# Editing a minibinder against a DnaB-like helicase domain

The target was a DnaB-like helicase N-terminal domain-containing protein from Acinetobacter baumannii.

Target sequence: MNYLHSVPTEQGVLVSLLSLADGVDQYIQRLSRDYFSGKHQIIFDAIKAIHDRGEQIDFILVWDEIKKNPLNLHHIDEQYMLTLNAEAPTLISTLEQHIEKLHRLMVRRK

Starting minibinder: SSLVDTLESFVRRVVRRSSGSNSDGTRRVFRRVFKLLLRLLKRKGLSPEARRRLYPLAEEVRRRMR

This is the structural model for those sequences.
């Protein structure tokens, strides 16, 4: 039963990271790829790589980063990225609470 | 397919789903798409063909997000 990820929570955290103009560093430092499942790990890895280079995180840069490894394209496409960016609810006002939820789920999986 | 093709298809799907009426949720989707379209239109190296397709799409989305 509880070998679980919360897909909606993972989506909301990722889209919140894409939407933040400032202050994203504090949240990225608290996350790791283990908080996410499947294609969401690919998205987080791209966000982390852009952030670690000191670049501003945005949709176009994230998609360009994902495409650098063609093997990623077996798992994620432009349609998923657009749907995530356009339709997933942002969690900015409750982002810390949702990161804590992902942390608890990650701990339970171990 | 290209990002332009995918964006055009995405906008058409949102329009069909709304059945001609725009809820607050649908307007939020169009606002997020509009932000992305503006970022694409500002990219250096954007082909003239992509600009010709993206500009009218951005104008359509702008009308619908209000």
């Amino acid at each position: 039963m509880n070998y679980l990820h919360s897909v909606p929570t993972e989506q909301g955290v990722l889209v919140s990271l894409l939407s933040l103009a400032d202050g994203v560093d504090q949240y990225i430092q608290r996350l790791s790829r283990d908080y996410f499942s499947g294609k969401h790990q690919i998205i987080f890895d791209a966000i982390k790589a852009i952030h670690d280079r000191g670049e501003q995180i945005d949709f176009i840069l994230v998609w360009d980063e994902i495409k650098k490894n063609p093997l990623n394209l077996h798992h994620i496409d432009e349609q998923y990225m657009l749907t995530l960016n356009a339709e997933a609810p942002t969690l900015i006002s409750t982002l810390e609470q949702h990161i804590e939820k992902l942390h608890r789920l990650m701990v339970r999986r171990k | 397919s290209s990002l332009v093709d995918t964006l055009e298809s995405f906008v058409r799907r949102v329009v069909r789903r709304s059945s001609g009426s725009n809820s607050d949720g649908t307007r939020r989707v169009f606002r997020r798409v509009f932000k992305l379209l503006l970022r694409l239109l500002k990219r250096k190296g954007l082909s003239p063909e992509a600009r010709r397709r993206l500009y009218p799409l951005a104008e359509e989305v702008r009308r619908r997000m209000r």

All the structures and outcomes here were computed, and none was measured in an experiment.

## Step 1: R13K and R43T

We began with R13K and R43T, and the design ranked better. In the binder's first helix, Arg13 had hydrogen-bonded to the target's Gln79, which the shorter lysine only grazed. In the loop after the second helix, Arg43 had rested on the target's Ile60 and formed a salt bridge with Asp64, while threonine made no lasting contact.

So we gave up polar contacts and still came out ahead. The binder's Arg39 now packed against Ile60, which may have compensated. This design became the template, the best so far and the base for further swaps.

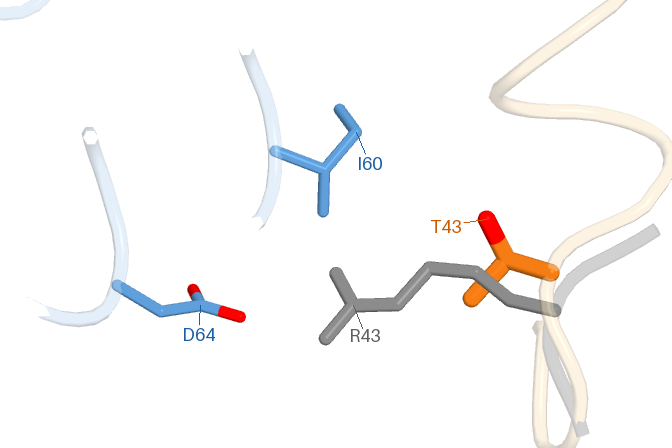
R43T beside the target's Ile60 and Asp64, with the old side chain in gray, the new one in orange and target residues in blue. Dashes in these pictures mark polar contacts in a single prediction; the text counts only contacts that most of the models share.

## Step 2: F10K and L36K

Next came F10K and L36K, which made binding far less likely, by the model. The binder's Phe10 had covered the target's Thr83, Ala86 and Glu87, and Leu36, in the second helix, had lain against Phe59 and Ile60. With lysines there, no reliable pose emerged. Burying a charge means stripping away its water, a plausible cost at either site. We kept the template.

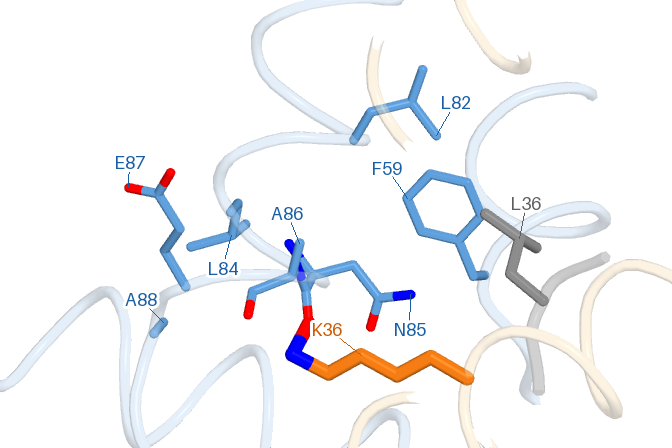
L36K with target residues including Phe59, Leu82 and Ala86.

## Step 3: L7F and L40Y

With L7F and L40Y, the design ranked far worse. The binder's Phe7 packed on the target's Leu82, as leucine had. Tyr40 kept its predecessor's contact with the target's Ile60 and also reached Phe59. Meanwhile, the backbone hydrogen bond between the binder's Leu3 and the target's Glu78 disappeared.

The larger rings may have nudged the helices out of place, but the contacts alone did not explain so large a drop. Both leucines stayed.

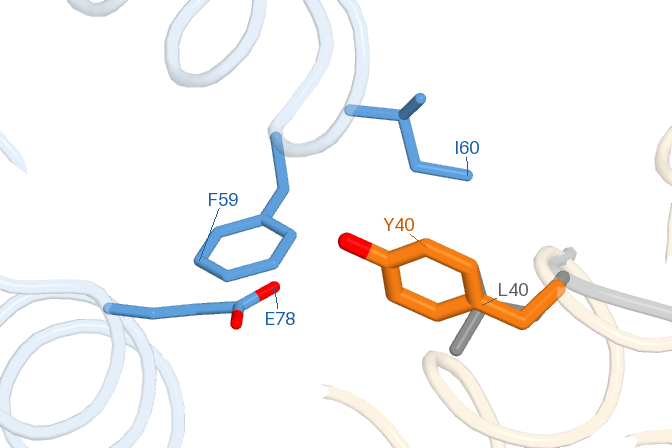
L40Y with the target's Phe59, Ile60 and Glu78.

## Step 4: L3R, R17Y, R39F and L40I

The combination of L3R, R17Y, R39F and L40I was predicted to be very harmful, and the model could not place the binder with confidence. In the template, Leu3 had lain against the target's Glu78 and Leu40 against Ile60. The binder's Arg17 and Arg39 had formed salt bridges with the target's Glu87 and Asp58, respectively.

Uncharged rings cannot replace those ion pairs, which suggests one cause, although the other swaps may have contributed. None was retained.

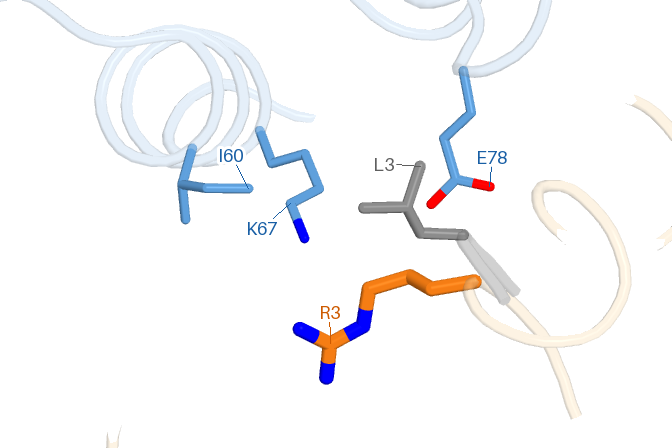
L3R overlaid on the template's pose, with the target's Ile60, Lys67 and Glu78.

## Step 5: T6A and R27E

T6A and R27E together were expected to enhance affinity. The binder's Thr6 had packed against the target's Glu78, Gln79 and Leu82. Alanine kept the Glu78 contact and made a backbone hydrogen bond with Gln79, while the binder's Leu3 lost its own to Glu78. A small, helix-favoring residue may have let the first helix settle more comfortably.

Position 27, in the second helix, had no stable target contact before or after, though glutamate might have eased repulsion in this arginine-rich binder. We could not divide the credit, and both swaps entered the template.

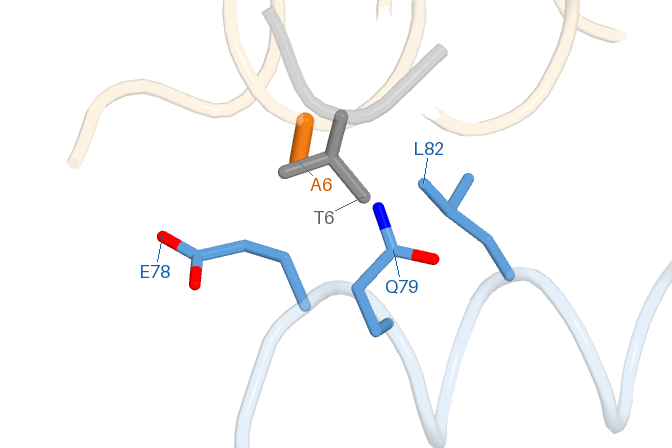
T6A with the target's Glu78, Gln79 and Leu82.

## Step 6: A6T and F10S

Pairing A6T with F10S ranked far worse and left the binding pose uncertain. Threonine replaced the alanine beside the target's Glu78 and Gln79, but earlier designs had docked with Thr6. Suspicion therefore fell more on Ser10, which was probably too small and polar to cover the target's Leu82, Thr83 and Ala86 as phenylalanine had. The template stood.

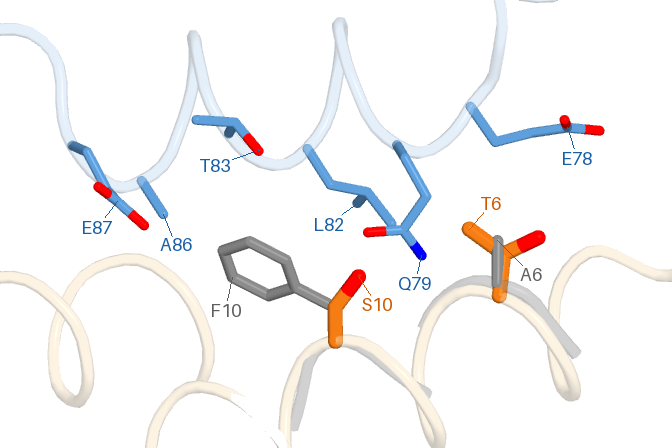
F10S and A6T overlaid on the template's pose, with target residues including Glu78, Leu82 and Ala86.

## Step 7: F10Y and V29T

F10Y with V29T was predicted to be harmless, ranking about level with the template. Tyrosine preserved the ring's packing on the target's Leu82, Thr83 and Ala86 and added a hydrogen bond to Glu87. The binder's Val29 had packed on Ala86 and Glu87, whereas threonine hydrogen-bonded to the Ala86 backbone, and the binder's Arg32 lost its bond to that same backbone.

Gains and losses may have cancelled. We did not carry the pair forward.

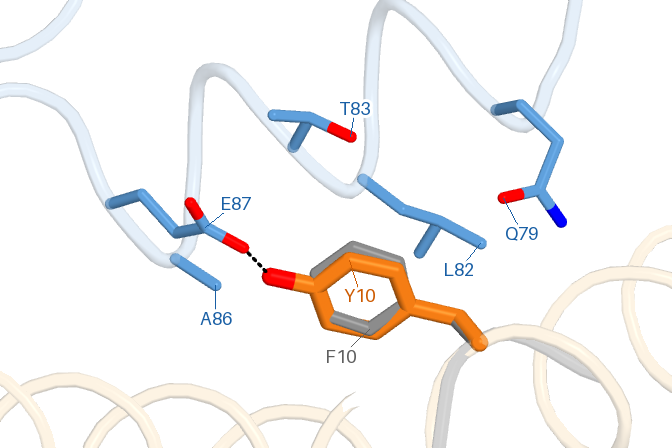
F10Y with target residues including Leu82, Thr83, Ala86 and Glu87.

## Step 8: R32S and T43L

After R32S and T43L, the model rated binding much less likely and found no convincing pose. The binder's Thr43 had only brushed the target's Ile60. Arg32, however, had reached from the second helix to pack on Ala86 and hydrogen-bond to the backbone of Ala86 and Ala88, where a target helix gives way to a loop.

Helix ends expose carbonyl oxygens that suit arginine, and serine probably could not reach them. Both swaps were dropped.

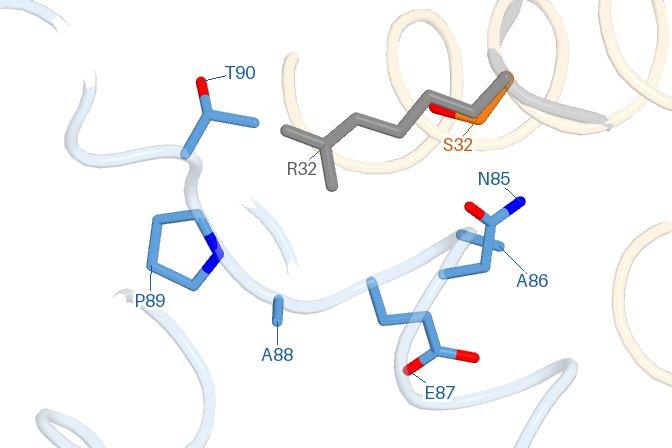
R32S overlaid on the template's pose, with the target's Asn85 through Thr90.

## Step 9: A6M, L7F, V33I and L36K

The set A6M, L7F, V33I and L36K was expected to reduce affinity sharply, with no dependable pose. The binder's Ala6 had sat against the target's Glu78, Leu7 against Leu82 and Leu36 against Phe59, while Val33 had just skimmed Ala86. Added bulk may have crowded this face, and lysine again brought a charge to a hydrophobic contact. We stayed with the template.

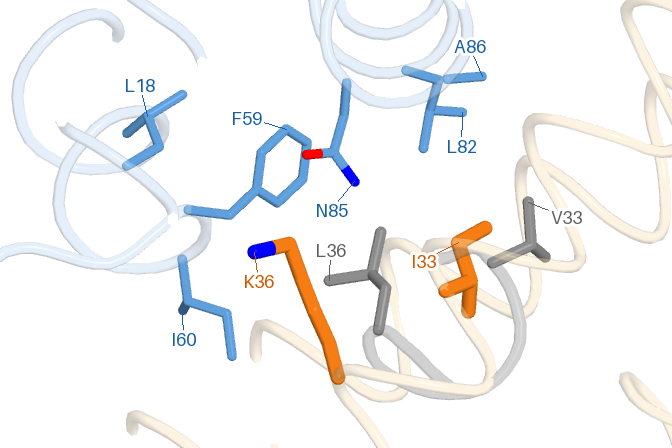
L36K and V33I with target residues including Phe59, Ile60 and Ala86.

## Step 10: S9K and R32F

S9K and R32F ranked far worse, and the binder's placement became uncertain. Its Ser9 had hardly met the target's Gln79, so the larger loss was probably Arg32. A phenylalanine side chain offers bulk but cannot donate hydrogen bonds to the backbone of the target's Ala86 and Ala88. Neither swap was kept.

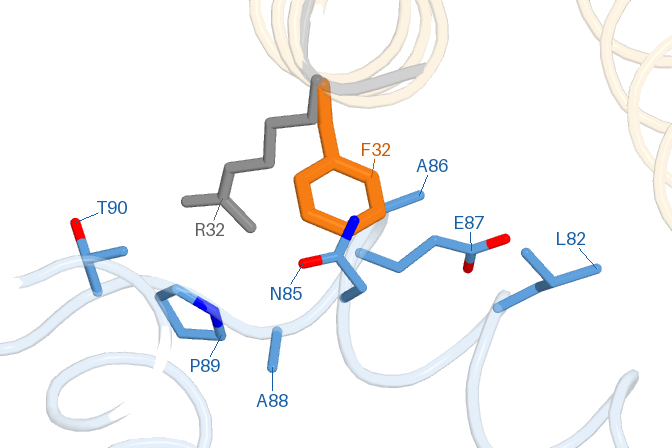
R32F overlaid on the template's pose, with target residues including Asn85, Ala86 and Ala88.

## Step 11: S9G and F10M

For S9G with F10M, the prediction was severe harm, without a trustworthy pose. Methionine is hydrophobic, but it lacks the flat, rigid face that the binder's Phe10 had laid over the target's Leu82, Thr83 and Ala86. Glycine, at the marginal contact with Gln79, may also have loosened the first helix. The template remained.

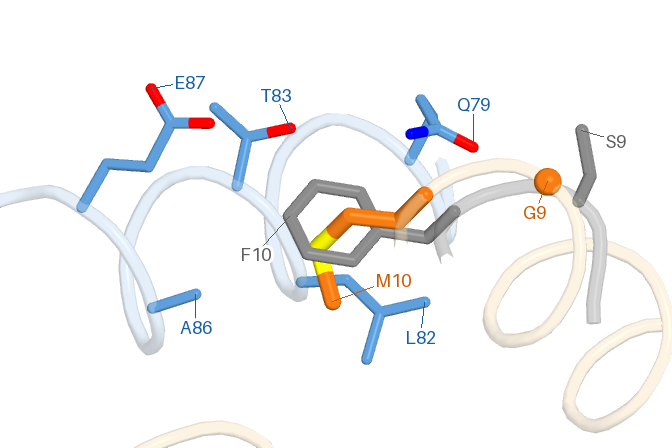
F10M and S9G with target residues including Gln79, Leu82 and Ala86.

## Step 12: F10M and L40D

Combining F10M with L40D also ranked far worse and gave no credible pose. The ring over the target's Leu82 was gone again, and a negative charge replaced the binder's leucine against Ile60, near the acidic Asp58. Either change could have been responsible, and we discarded both.

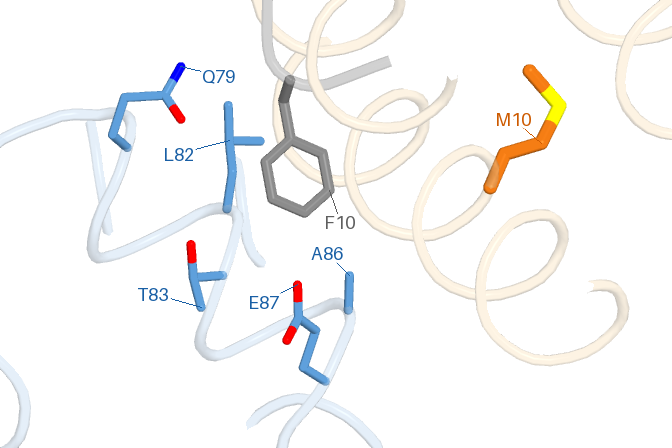
F10M overlaid on the template's pose, with target residues including Leu82, Thr83 and Ala86.

## Step 13: S9T, F10Y, V11I and R66Q

S9T, F10Y, V11I and R66Q made the design more likely to bind, by the model. As in step 7, the binder's Tyr10 kept the ring's packing and hydrogen-bonded to the target's Glu87, this time with Val29 in place. Thr9, like serine, only grazed the target's Gln79. Positions 11 and 66 made no persistent target contact in either form.

The tyrosine hydroxyl was the most visible explanation, but it was never tested alone. All four swaps joined the template.

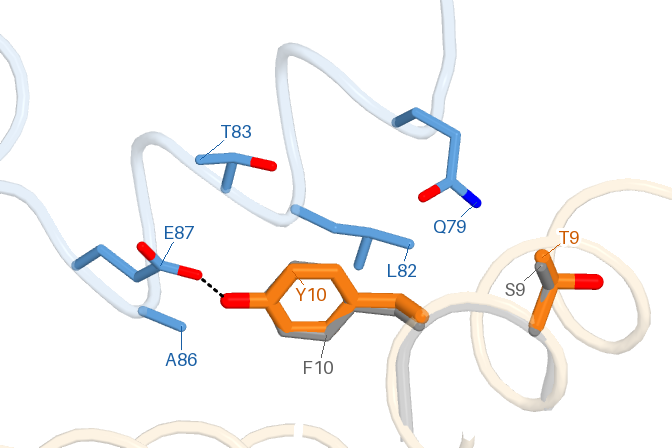
F10Y and S9T with target residues including Gln79, Ala86 and Glu87.

## Step 14: S2P, Y10F, F34L and Y55R

With S2P, Y10F, F34L and Y55R, affinity was expected to fall steeply, and the pose was unresolved. The binder's Ser2 had hydrogen-bonded to the target's Glu78 and Tyr10 to Glu87, and neither new side chain could do that. Phe34 and Tyr55, in the second and third helices, had no regular target contact but may have supported the binder's fold. We retained the template.

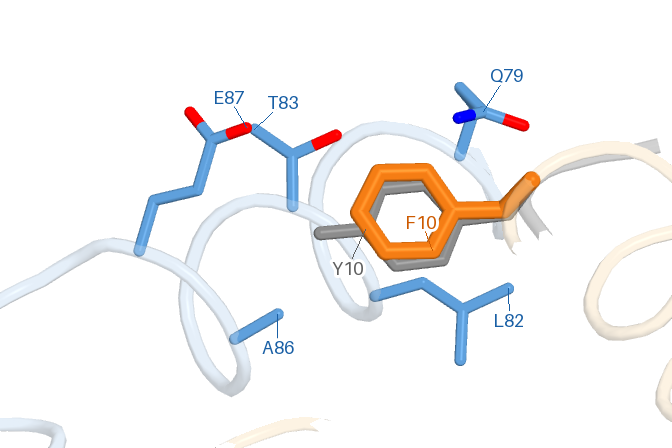
Y10F with target residues including Leu82, Ala86 and Glu87.

## Step 15: R32K and V33A

R32K and V33A were predicted to do major harm, leaving no well-defined pose. The binder's Arg32 had been bonding to the backbone of the target's Asn85, Ala86 and Ala88. Lysine kept the charge but lacked the broad guanidinium group that can span neighboring carbonyls. Trimming Val33, which only brushed Ala86, might also have weakened the binder's own packing. The pair was set aside.

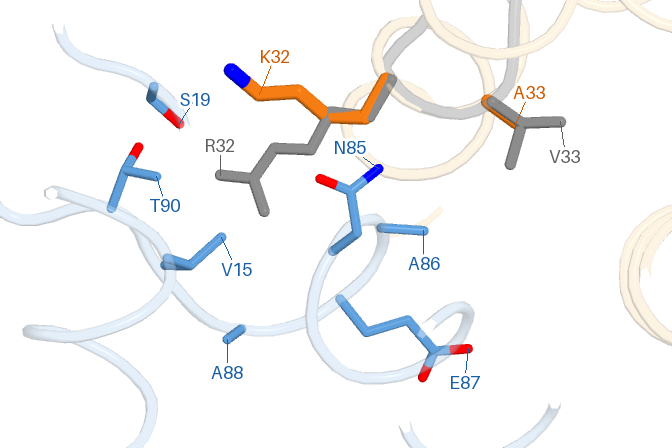
R32K and V33A overlaid on the template's pose, with target residues including Asn85, Ala86 and Ala88.

## Step 16: Y10F and V29L

Y10F with V29L ranked far worse, again without a reliable pose. Phenylalanine gave up the hydrogen bond to the target's Glu87, yet earlier templates had docked with Phe10. That pointed tentatively to Leu29, which may have been too long for valine's place against the target's Ala86 and Glu87. The template was unchanged.

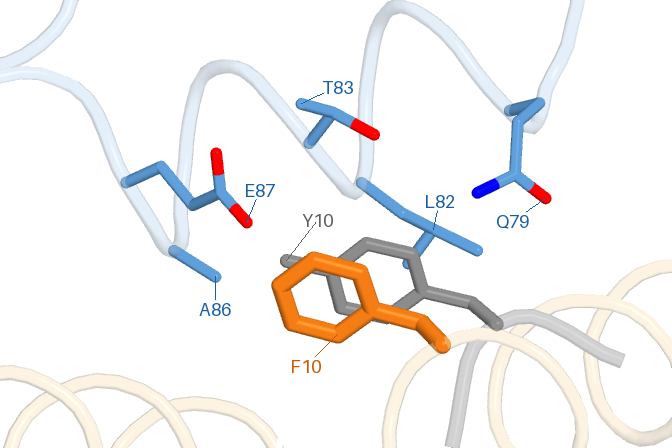
Y10F with target residues including Thr83, Ala86 and Glu87.

## The resulting design

The best design came from step 13 and carried T6A, S9T, F10Y, V11I, R13K, R27E, R43T and R66Q. It ranked far better than the start, with a confidently predicted interface.

Final minibinder: SSLVDALETYIRKVVRRSSGSNSDGTERVFRRVFKLLLRLLKTKGLSPEARRRLYPLAEEVRRRMQ

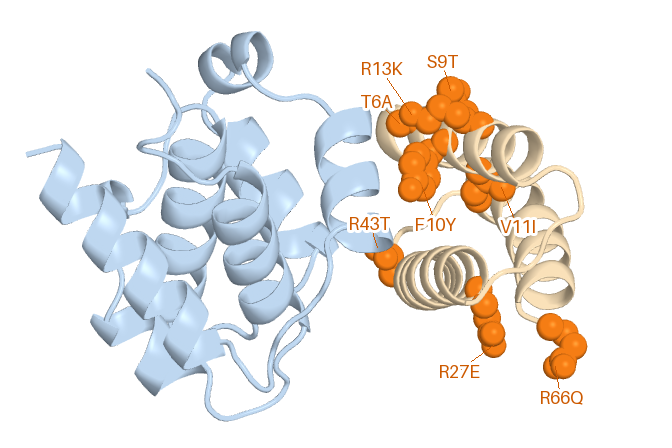
The whole final complex, with the target in pale blue, the binder in pale orange and side chains that differ from the start as orange spheres.

## What this target wants

Because swaps always came in groups, each preference is an inference. On the binder's first helix, the predictions favor an aromatic ring at position 10 over the target's Leu82, Thr83 and Ala86, with tyrosine also reaching Glu87. They favor Leu3 against the target's Phe59, Trp63 and Glu78, a small residue at position 6, and Leu7 on Leu82.

On the second helix, they favor a compact Val29 against the target's Ala86, Arg32 for the backbone of Asn85, Ala86 and Ala88, and Leu36 and Leu40 on Phe59 and Ile60. Around this center, the binder's Ser2, Arg17 and Arg39 supply polar partners for the target's Glu78, Glu87 and Asp58, respectively.

The predictions argue against losing the ring at position 10, replacing Arg32 even with lysine, putting charges at 36 or 40, and adding bulk at 7, 29 or 40.